# Substitutions in a minibinder against the ribosomal silencing factor RsfS

The starting design was a 65-residue minibinder that laid two helices across the ribosomal silencing factor RsfS from Planctomycetota. All structures and binding effects described here were computed rather than measured.

Target sequence: MIPEKEKKKAENFAVEMARLISDRHFSDVVVLDLCGQNPAVEYLVIATGTSDRQTRSVAEELVKEAKHTGFEAFGKAGCEQGRWILLDFVDVVVHLFESEFREYYDLELLWGDAKQIQWQEN

Starting design: RIERRIEALELYVDLMIELIEERVEKLEEADDEEAELILRVIEQRIEMLENEVERFVERMEELAQ

Computed backbone of the complex, before any changes:
């Protein structure tokens, strides 16, 4: 079980990533709180990109920005093709999808009991 | 389009394997403390992958009804 203070830090990080991704013109940006359904991951950040080049560029930017907030990436996958990039920050995992893969690997359906976190500014 | 959903799952499995393999390679250069962290996260990712595949199959069975 992750302590409440560390869970809040992960949430704040996930929200920051979602806002940056949205600022880079990704669509359908969602933050999911898995609510303890997964013992390994607290939050998912999910977004749909428009091109493999944009997606690779933004993924690199996210990793750099995460270091400034203390969330160094454990790993990343899919960067060479840019069609589906996974960024693993341990408590937070970011999925940057091409639209076709977003549809067929529907994380919102997979984790139907997850709670969506409001990440947009008022 | 169950077939395309299976293809997406297969790609996800490939991505997770890529991530894990890269971290396993890093174990050779890691000190004891770093290696322990890497192994712990790898174990968590394997467990997560198993859970996600199981959930995915359940969701596909629901769609087939």
């Amino acid at each position: 079980m992750i302590p409440e203070k560390e869970k809040k830090k992960a949430e704040n990080f996930a929200v920051e990533m979602a806002r940056l991704i949205s600022d880079r013109h990704f669509s359908d940006v969602v933050v999911l709180d898995l609510c303890g359904q997964n013992p390994a991951v607290e939050y998912l950040v999910i977004a749909t990109g428009t091109s493999d080049r944009q997606t690779r560029s933004v993924a690199e930017e996210l990793v750099k920005e995460a270091k400034h907030t203390g969330f160094e990436a454990f790993g990343k996958a899919g960067c060479e093709q840019g069609r589906w990039i996974l960024l693993d920050f341990v408590d937070v995992v970011v999925h940057l999808f091409e639209s076709e893969f977003r549809e067929y690997y529907d994380l919102e359906l997979l984790w139907g009991d997850a709670k969506q976190i409001q990440w947009q500014e008022n | 389009r169950i077939e395309r959903r299976i293809e997406a799952l297969e790609l996800y499995v490939d991505l997770m394997i890529e991530l894990i393999e890269e971290r396993v390679e890093k174990l050779e250069e890691a000190d004891d403390e770093e290696a322990e962290l890497i192994l712990r996260v790898i174990e968590q990712r394997i467990e997560m992958l198993e859970n996600e595949v199981e959930r995915f199959v359940e969701r596909m069975e629901e769609l087939a009804q």

On binder helix 1, Ala8, Leu11, Tyr12, Leu15 and Leu19 followed a largely nonpolar track from the target's Tyr104 and Tyr105, over Trp84 and Leu86, to Phe74. Nearby, binder Arg4 formed a salt bridge with target Glu100. Helix 2 reached target Asp88 and the surfaces around Ala40 and Leu110. Each variant was made from, and compared with, the incumbent, the best design so far. Residues below are the binder's unless assigned to the target.

## L11V and L15Y

The variant carrying L11V and L15Y was predicted to bind more weakly. Tyr15 added contacts with target Gly78 and Leu86 and a hydrogen bond to the target's Trp84 backbone. However, the shorter Val11 no longer reached target Phe101, and the Arg4 salt bridge was lost.

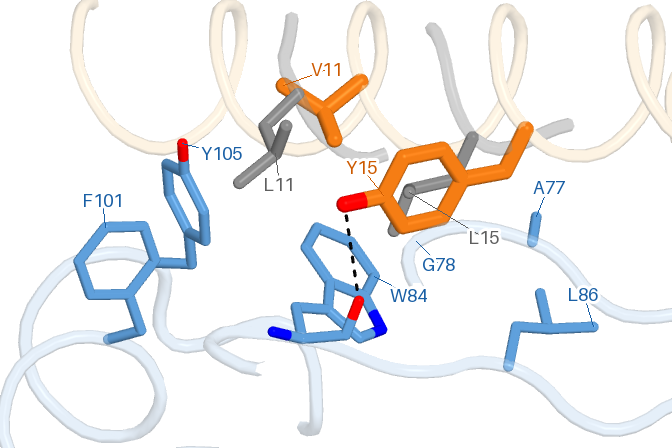
L11V and L15Y near target Trp84, Leu86 and Phe101, with old side chains gray, new ones orange and target residues blue. Throughout, dashed lines are the polar contacts of just the one model drawn; a bond that most other predictions lack is treated as absent in the text.

## A8S and L15Y

Pairing A8S with L15Y also came out behind in the prediction. Ser8 hydrogen-bonded to the target's Tyr105 backbone but left its Tyr104, while Tyr12 lost target Leu86. The shared Tyr15 may have been too bulky, although it was never tested alone.

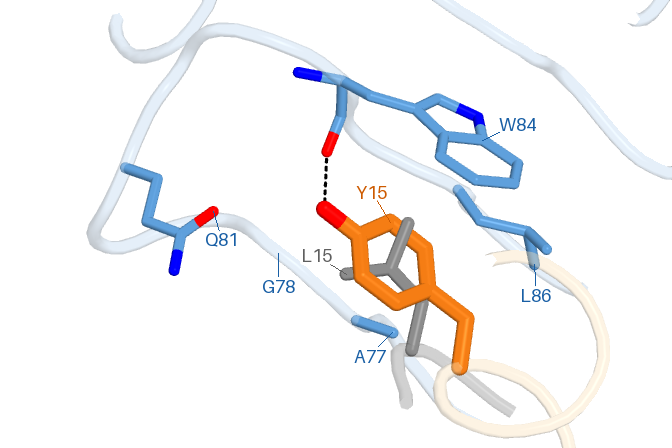
L15Y beside target Ala77, Trp84 and Leu86.

## R45Y and E47K

On helix 2, R45Y and E47K were expected to hurt. The variant could not be placed reliably on the target. Glu47 had only grazed target Pro39, so the likelier cause was removing Arg45, which paired with target Asp88 and bonded to the target's Val90 backbone.

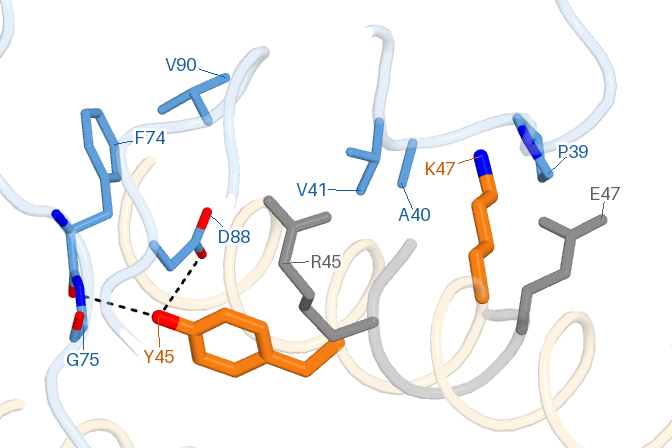
R45Y and E47K near target Pro39, Asp88 and Val90.

## L37Y and Q44L

With L37Y and Q44L, the design came out ahead in the prediction and became the incumbent. Tyr37 reached target Phe74, whereas Leu37 had made no lasting contact. Leu44 rested on target Ala40 as glutamine had, plausibly a better match for a methyl group. Either substitution could have supplied the gain.

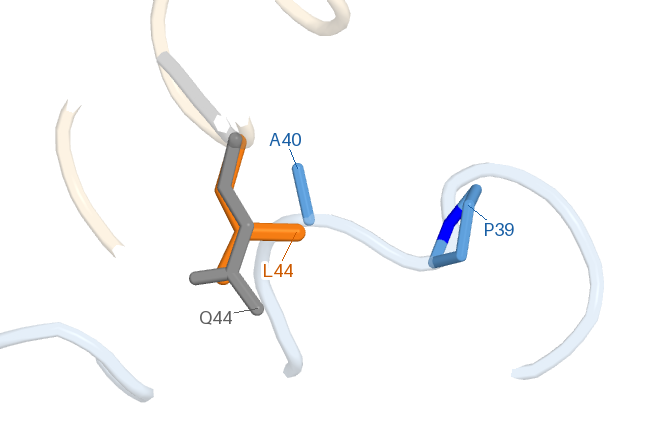
Q44L beside target Pro39 and Ala40.

## L11I and A64L

Adding L11I and A64L was expected to help, and both were carried forward. Ile11 retained target Trp84 and Phe101, while Leu64, like alanine, stayed off the interface. Leu9 newly met target Tyr105 and Met16 met target Leu86, suggesting that helix 1 had settled more snugly.

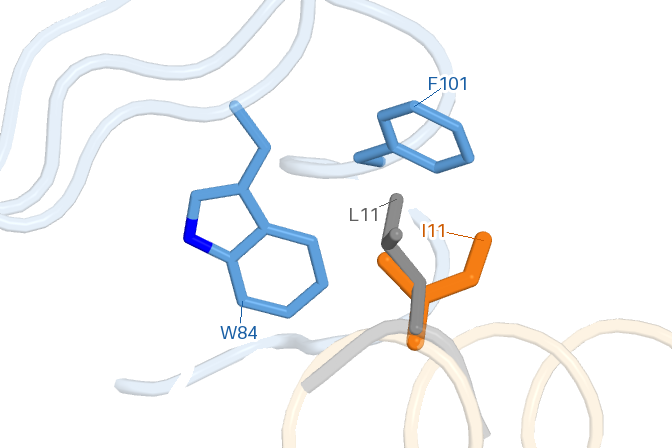
L11I against target Trp84 and Phe101.

## R5I and E22Y

The prediction put R5I with E22Y behind the incumbent. Arg5 had lain against target Tyr104 and bonded to its backbone, which an isoleucine side chain cannot do. Ile5 merely brushed target Leu109, position 22 remained marginal, and the Arg4 salt bridge disappeared.

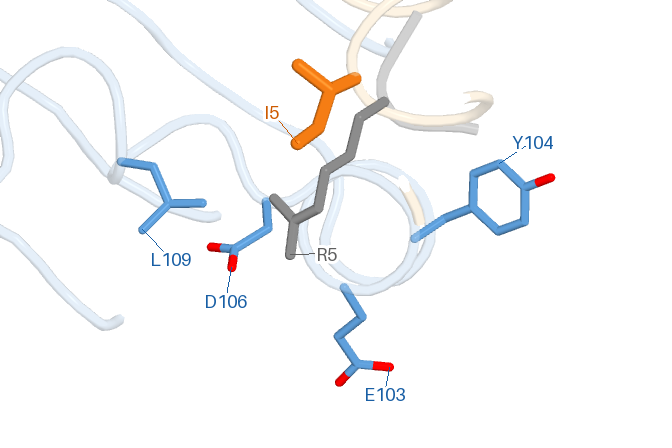
R5I near target Tyr104 and Leu109.

## L9Y and E22R

L9Y and E22R together gave weaker predicted binding. Leu9 had packed against target Tyr105, but the larger Tyr9 only skimmed target Leu107 and Leu110. Arg22 hardly engaged target Lys76, much like glutamate, and Arg4 again parted from target Glu100.

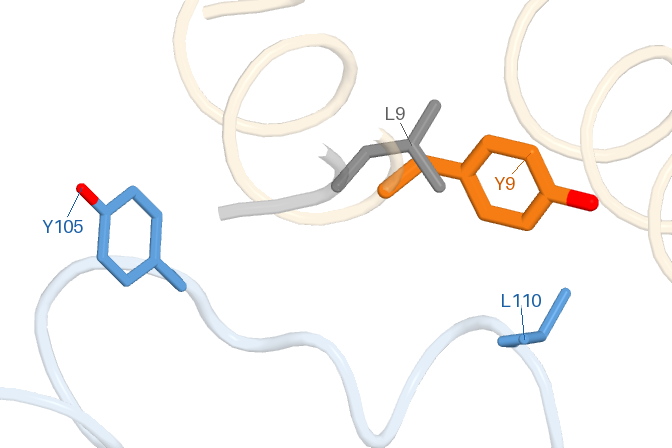
L9Y near target Tyr105 and Leu110.

## L19N and E52R

The combination of L19N and E52R was expected to hurt. Asn19 hydrogen-bonded to the target's Asp88 and Lys76 backbone but gave up leucine's contact with target Phe74. The new bonds may not have repaid the cost of burying a polar amide. Arg52 kept glutamate's partners, target Leu110 and Trp111, while reversing the charge.

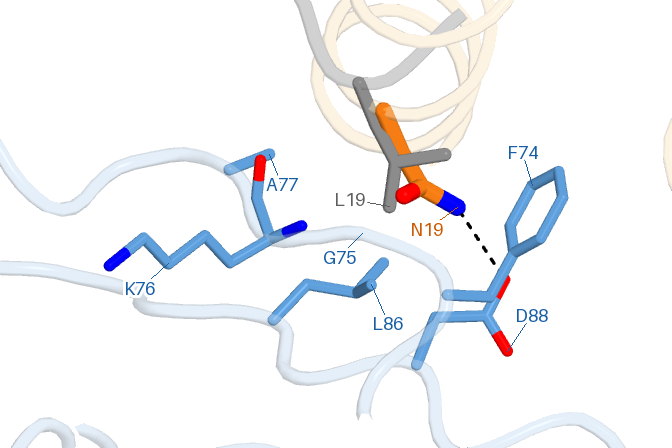
L19N among target Phe74, Lys76 and Asp88.

## Y12E and R45V

Y12E with R45V fell far behind in the prediction. No dependable binding geometry emerged. Tyr12 had nestled among target Trp84, Leu86, His95 and Tyr105, probably a poor setting for a carboxylate, and valine could not reproduce the salt bridge or hydrogen bonds of Arg45.

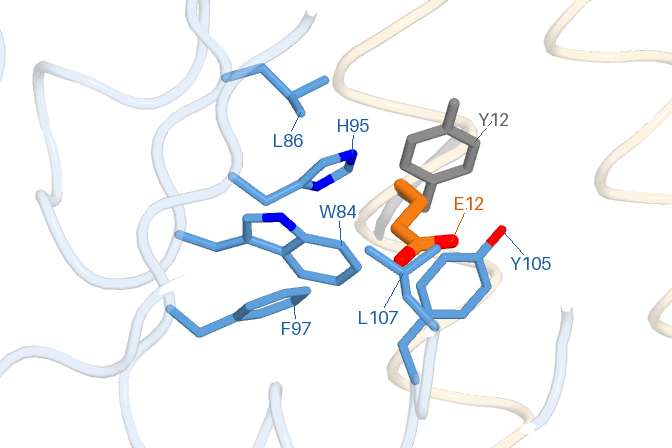
Y12E, with the variant laid onto the incumbent's pose, near target Trp84, Leu86, His95 and Tyr105.

## Y12F and R23L

Predicted binding was essentially unchanged by Y12F and R23L, so the incumbent stayed. Phe12 kept target Trp84, His95 and Tyr105, though not Leu86, suggesting that the ring mattered more than the hydroxyl. Leu23 still touched target Phe74 without arginine's bond to its backbone.

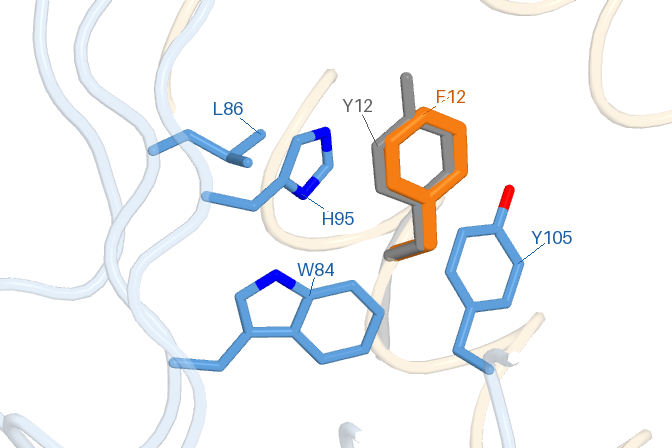
Y12F among target Trp84, Leu86, His95 and Tyr105.

## L15N and R55H

The L15N and R55H variant was predicted to bind much more weakly. Leu15 had covered target Ala77, Trp84 and Leu86, but polar Asn15 held only the alanine. His55 stayed on target Leu110 and Trp111 yet lost arginine's hydrogen bonds to the target's Gln37 and Leu110 backbone, so both helices gave something up.

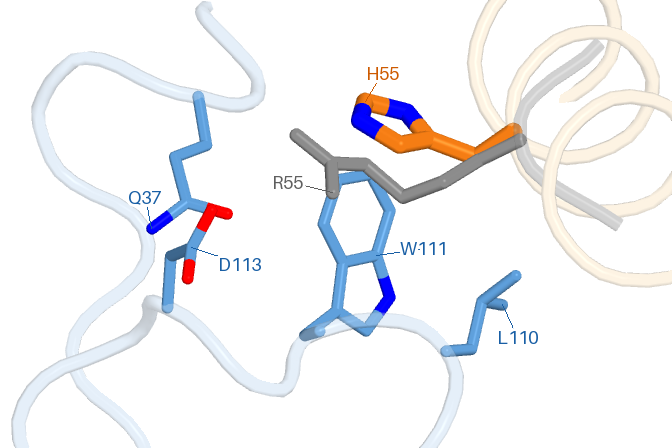
R55H near target Gln37, Leu110 and Trp111.

## R1Y and I38L

R1Y and I38L were expected to hurt considerably. The local contacts did not explain this, since both grew closer: Tyr1 with target Tyr104, and Leu38 with target Phe74. Elsewhere, Tyr12 and Met16 lost target Leu86, perhaps reflecting a displaced helix 1.

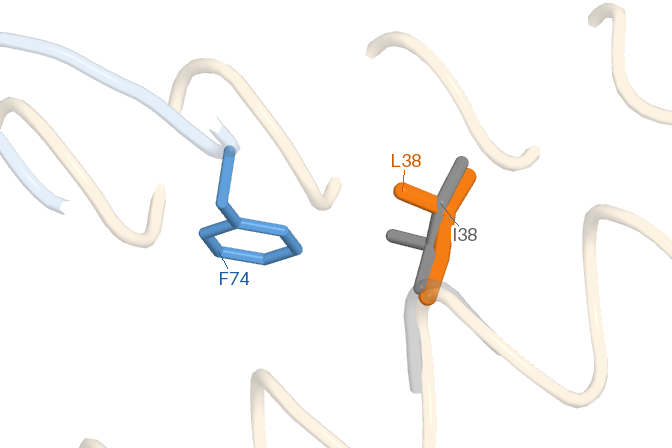
I38L beside target Phe74.

## I11V and E52F

Introducing I11V and E52F left the design behind in the prediction. Phe52 met the same target residues as glutamate, Leu110 and Trp111. Valine at position 11 again failed to reach target Phe101, suggesting that the extra carbon of leucine or isoleucine was useful.

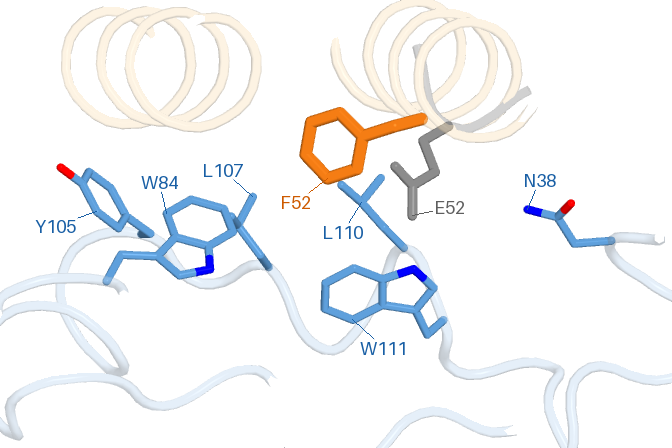
E52F near target Leu110 and Trp111.

## L15S and Y37L

Predicted binding weakened sharply with L15S and Y37L. Small, polar Ser15 kept target Trp84 but lost target Ala77 and Leu86, echoing the retreat of Asn15. Restoring Leu37 also removed light contacts with target Phe74 and Val90.

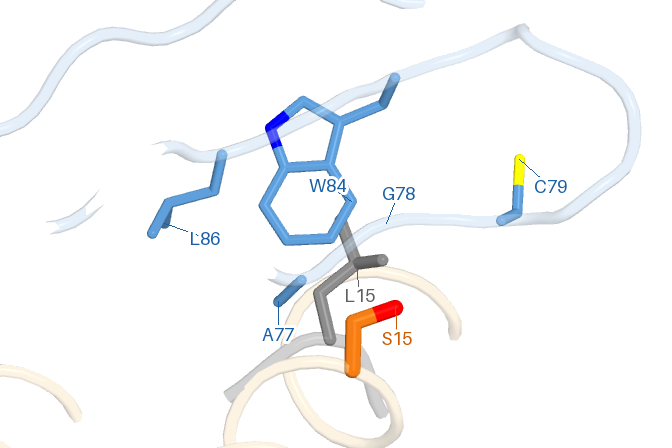
L15S beside target Ala77, Trp84 and Leu86.

## R5H and E52K

A variant with R5H and E52K was predicted to bind more weakly. Position 5 moved from target Tyr104 to target Asp106 and Leu109. Lys52 formed a salt bridge with target Glu42 but abandoned target Leu110 and Trp111, and Arg4 lost its own bridge. The new charge pair apparently did not offset these losses.

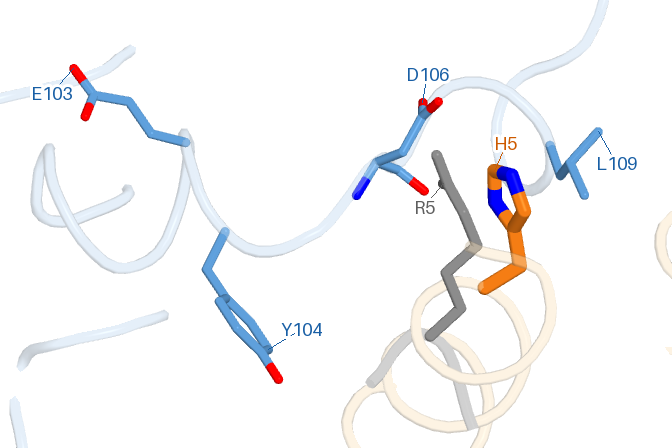
R5H near target Tyr104, Asp106 and Leu109.

## A8Y and R59Y

A8Y plus R59Y came out far behind in the prediction. Ala8 had fitted against target Tyr104 and Tyr105; Tyr8 lost the latter and extended to target Glu100 and Phe101, possibly for lack of room. Tyr59 forfeited arginine's hydrogen bonds to the backbone of target Leu109 and Leu110.

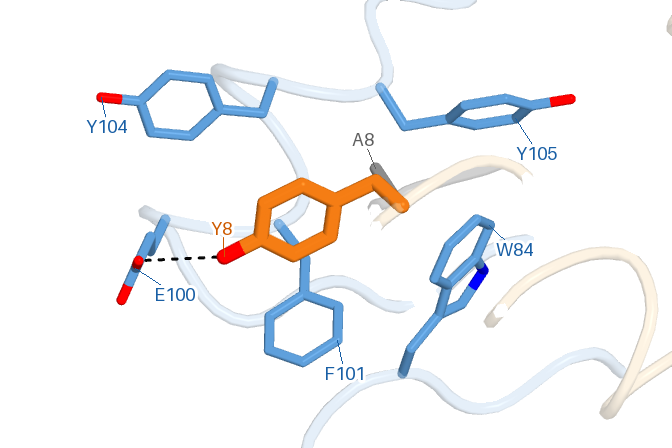
A8Y among target Glu100, Phe101, Tyr104 and Tyr105.

## R1N and R59K

With R1N and R59K, the design was predicted to bind more tightly and became the incumbent. Asn1 grazed target Tyr104 as arginine had, while Lys59 kept only its packing against target Leu110 and made neither backbone bond. The contacts offered no explanation for the gain.

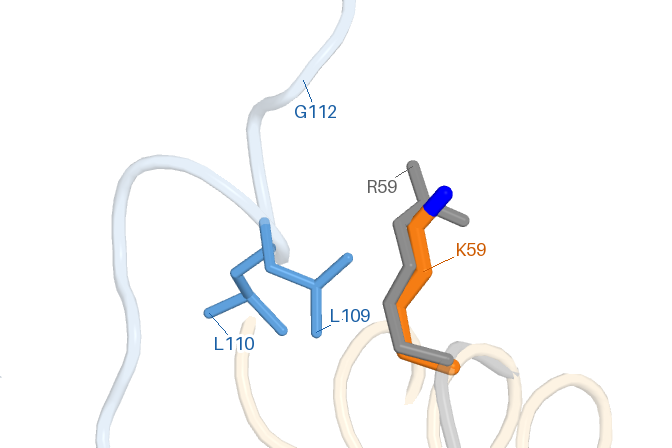
R59K near target Leu109 and Leu110.

## The design with R1N, L11I, L37Y, Q44L, R59K and A64L

This incumbent was the best design overall. It came out far ahead of the start in the prediction, with a confidently modelled interface.

Final design: NIERRIEALEIYVDLMIELIEERVEKLEEADDEEAEYILRVIELRIEMLENEVERFVEKMEELLQ

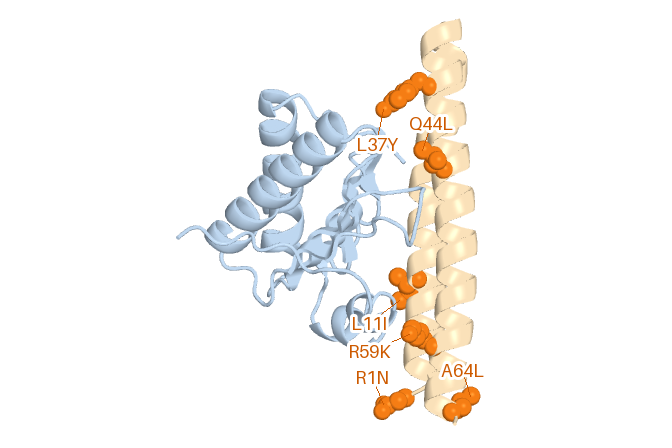
The final complex, with the target pale blue, the binder pale orange and side chains that differ from the start as orange spheres.

Because substitutions came in pairs, preferences at single positions remained inferences. On helix 1, the predictions favored a nonpolar face sized to the target surface around Trp84, Leu86 and Tyr105: a small alanine at 8, leucine at 9, isoleucine at 11, an aromatic ring at 12, and leucines at 15 and 19. On helix 2, they favored Arg45 opposite target Asp88, Arg55 and Lys59 against target Leu110, and glutamate at 52, along with Tyr37 and Leu44, introduced near target Phe74 and Ala40.

The predictions argued against a charge at 12, polar residues at 15 or 19, valine at 11, and tyrosine at 8, 9 or 15. Loss of the salt bridge from Arg4 to target Glu100 repeatedly accompanied weaker predicted binding, and new hydrogen bonds were no reliable replacement for well-fitted nonpolar packing.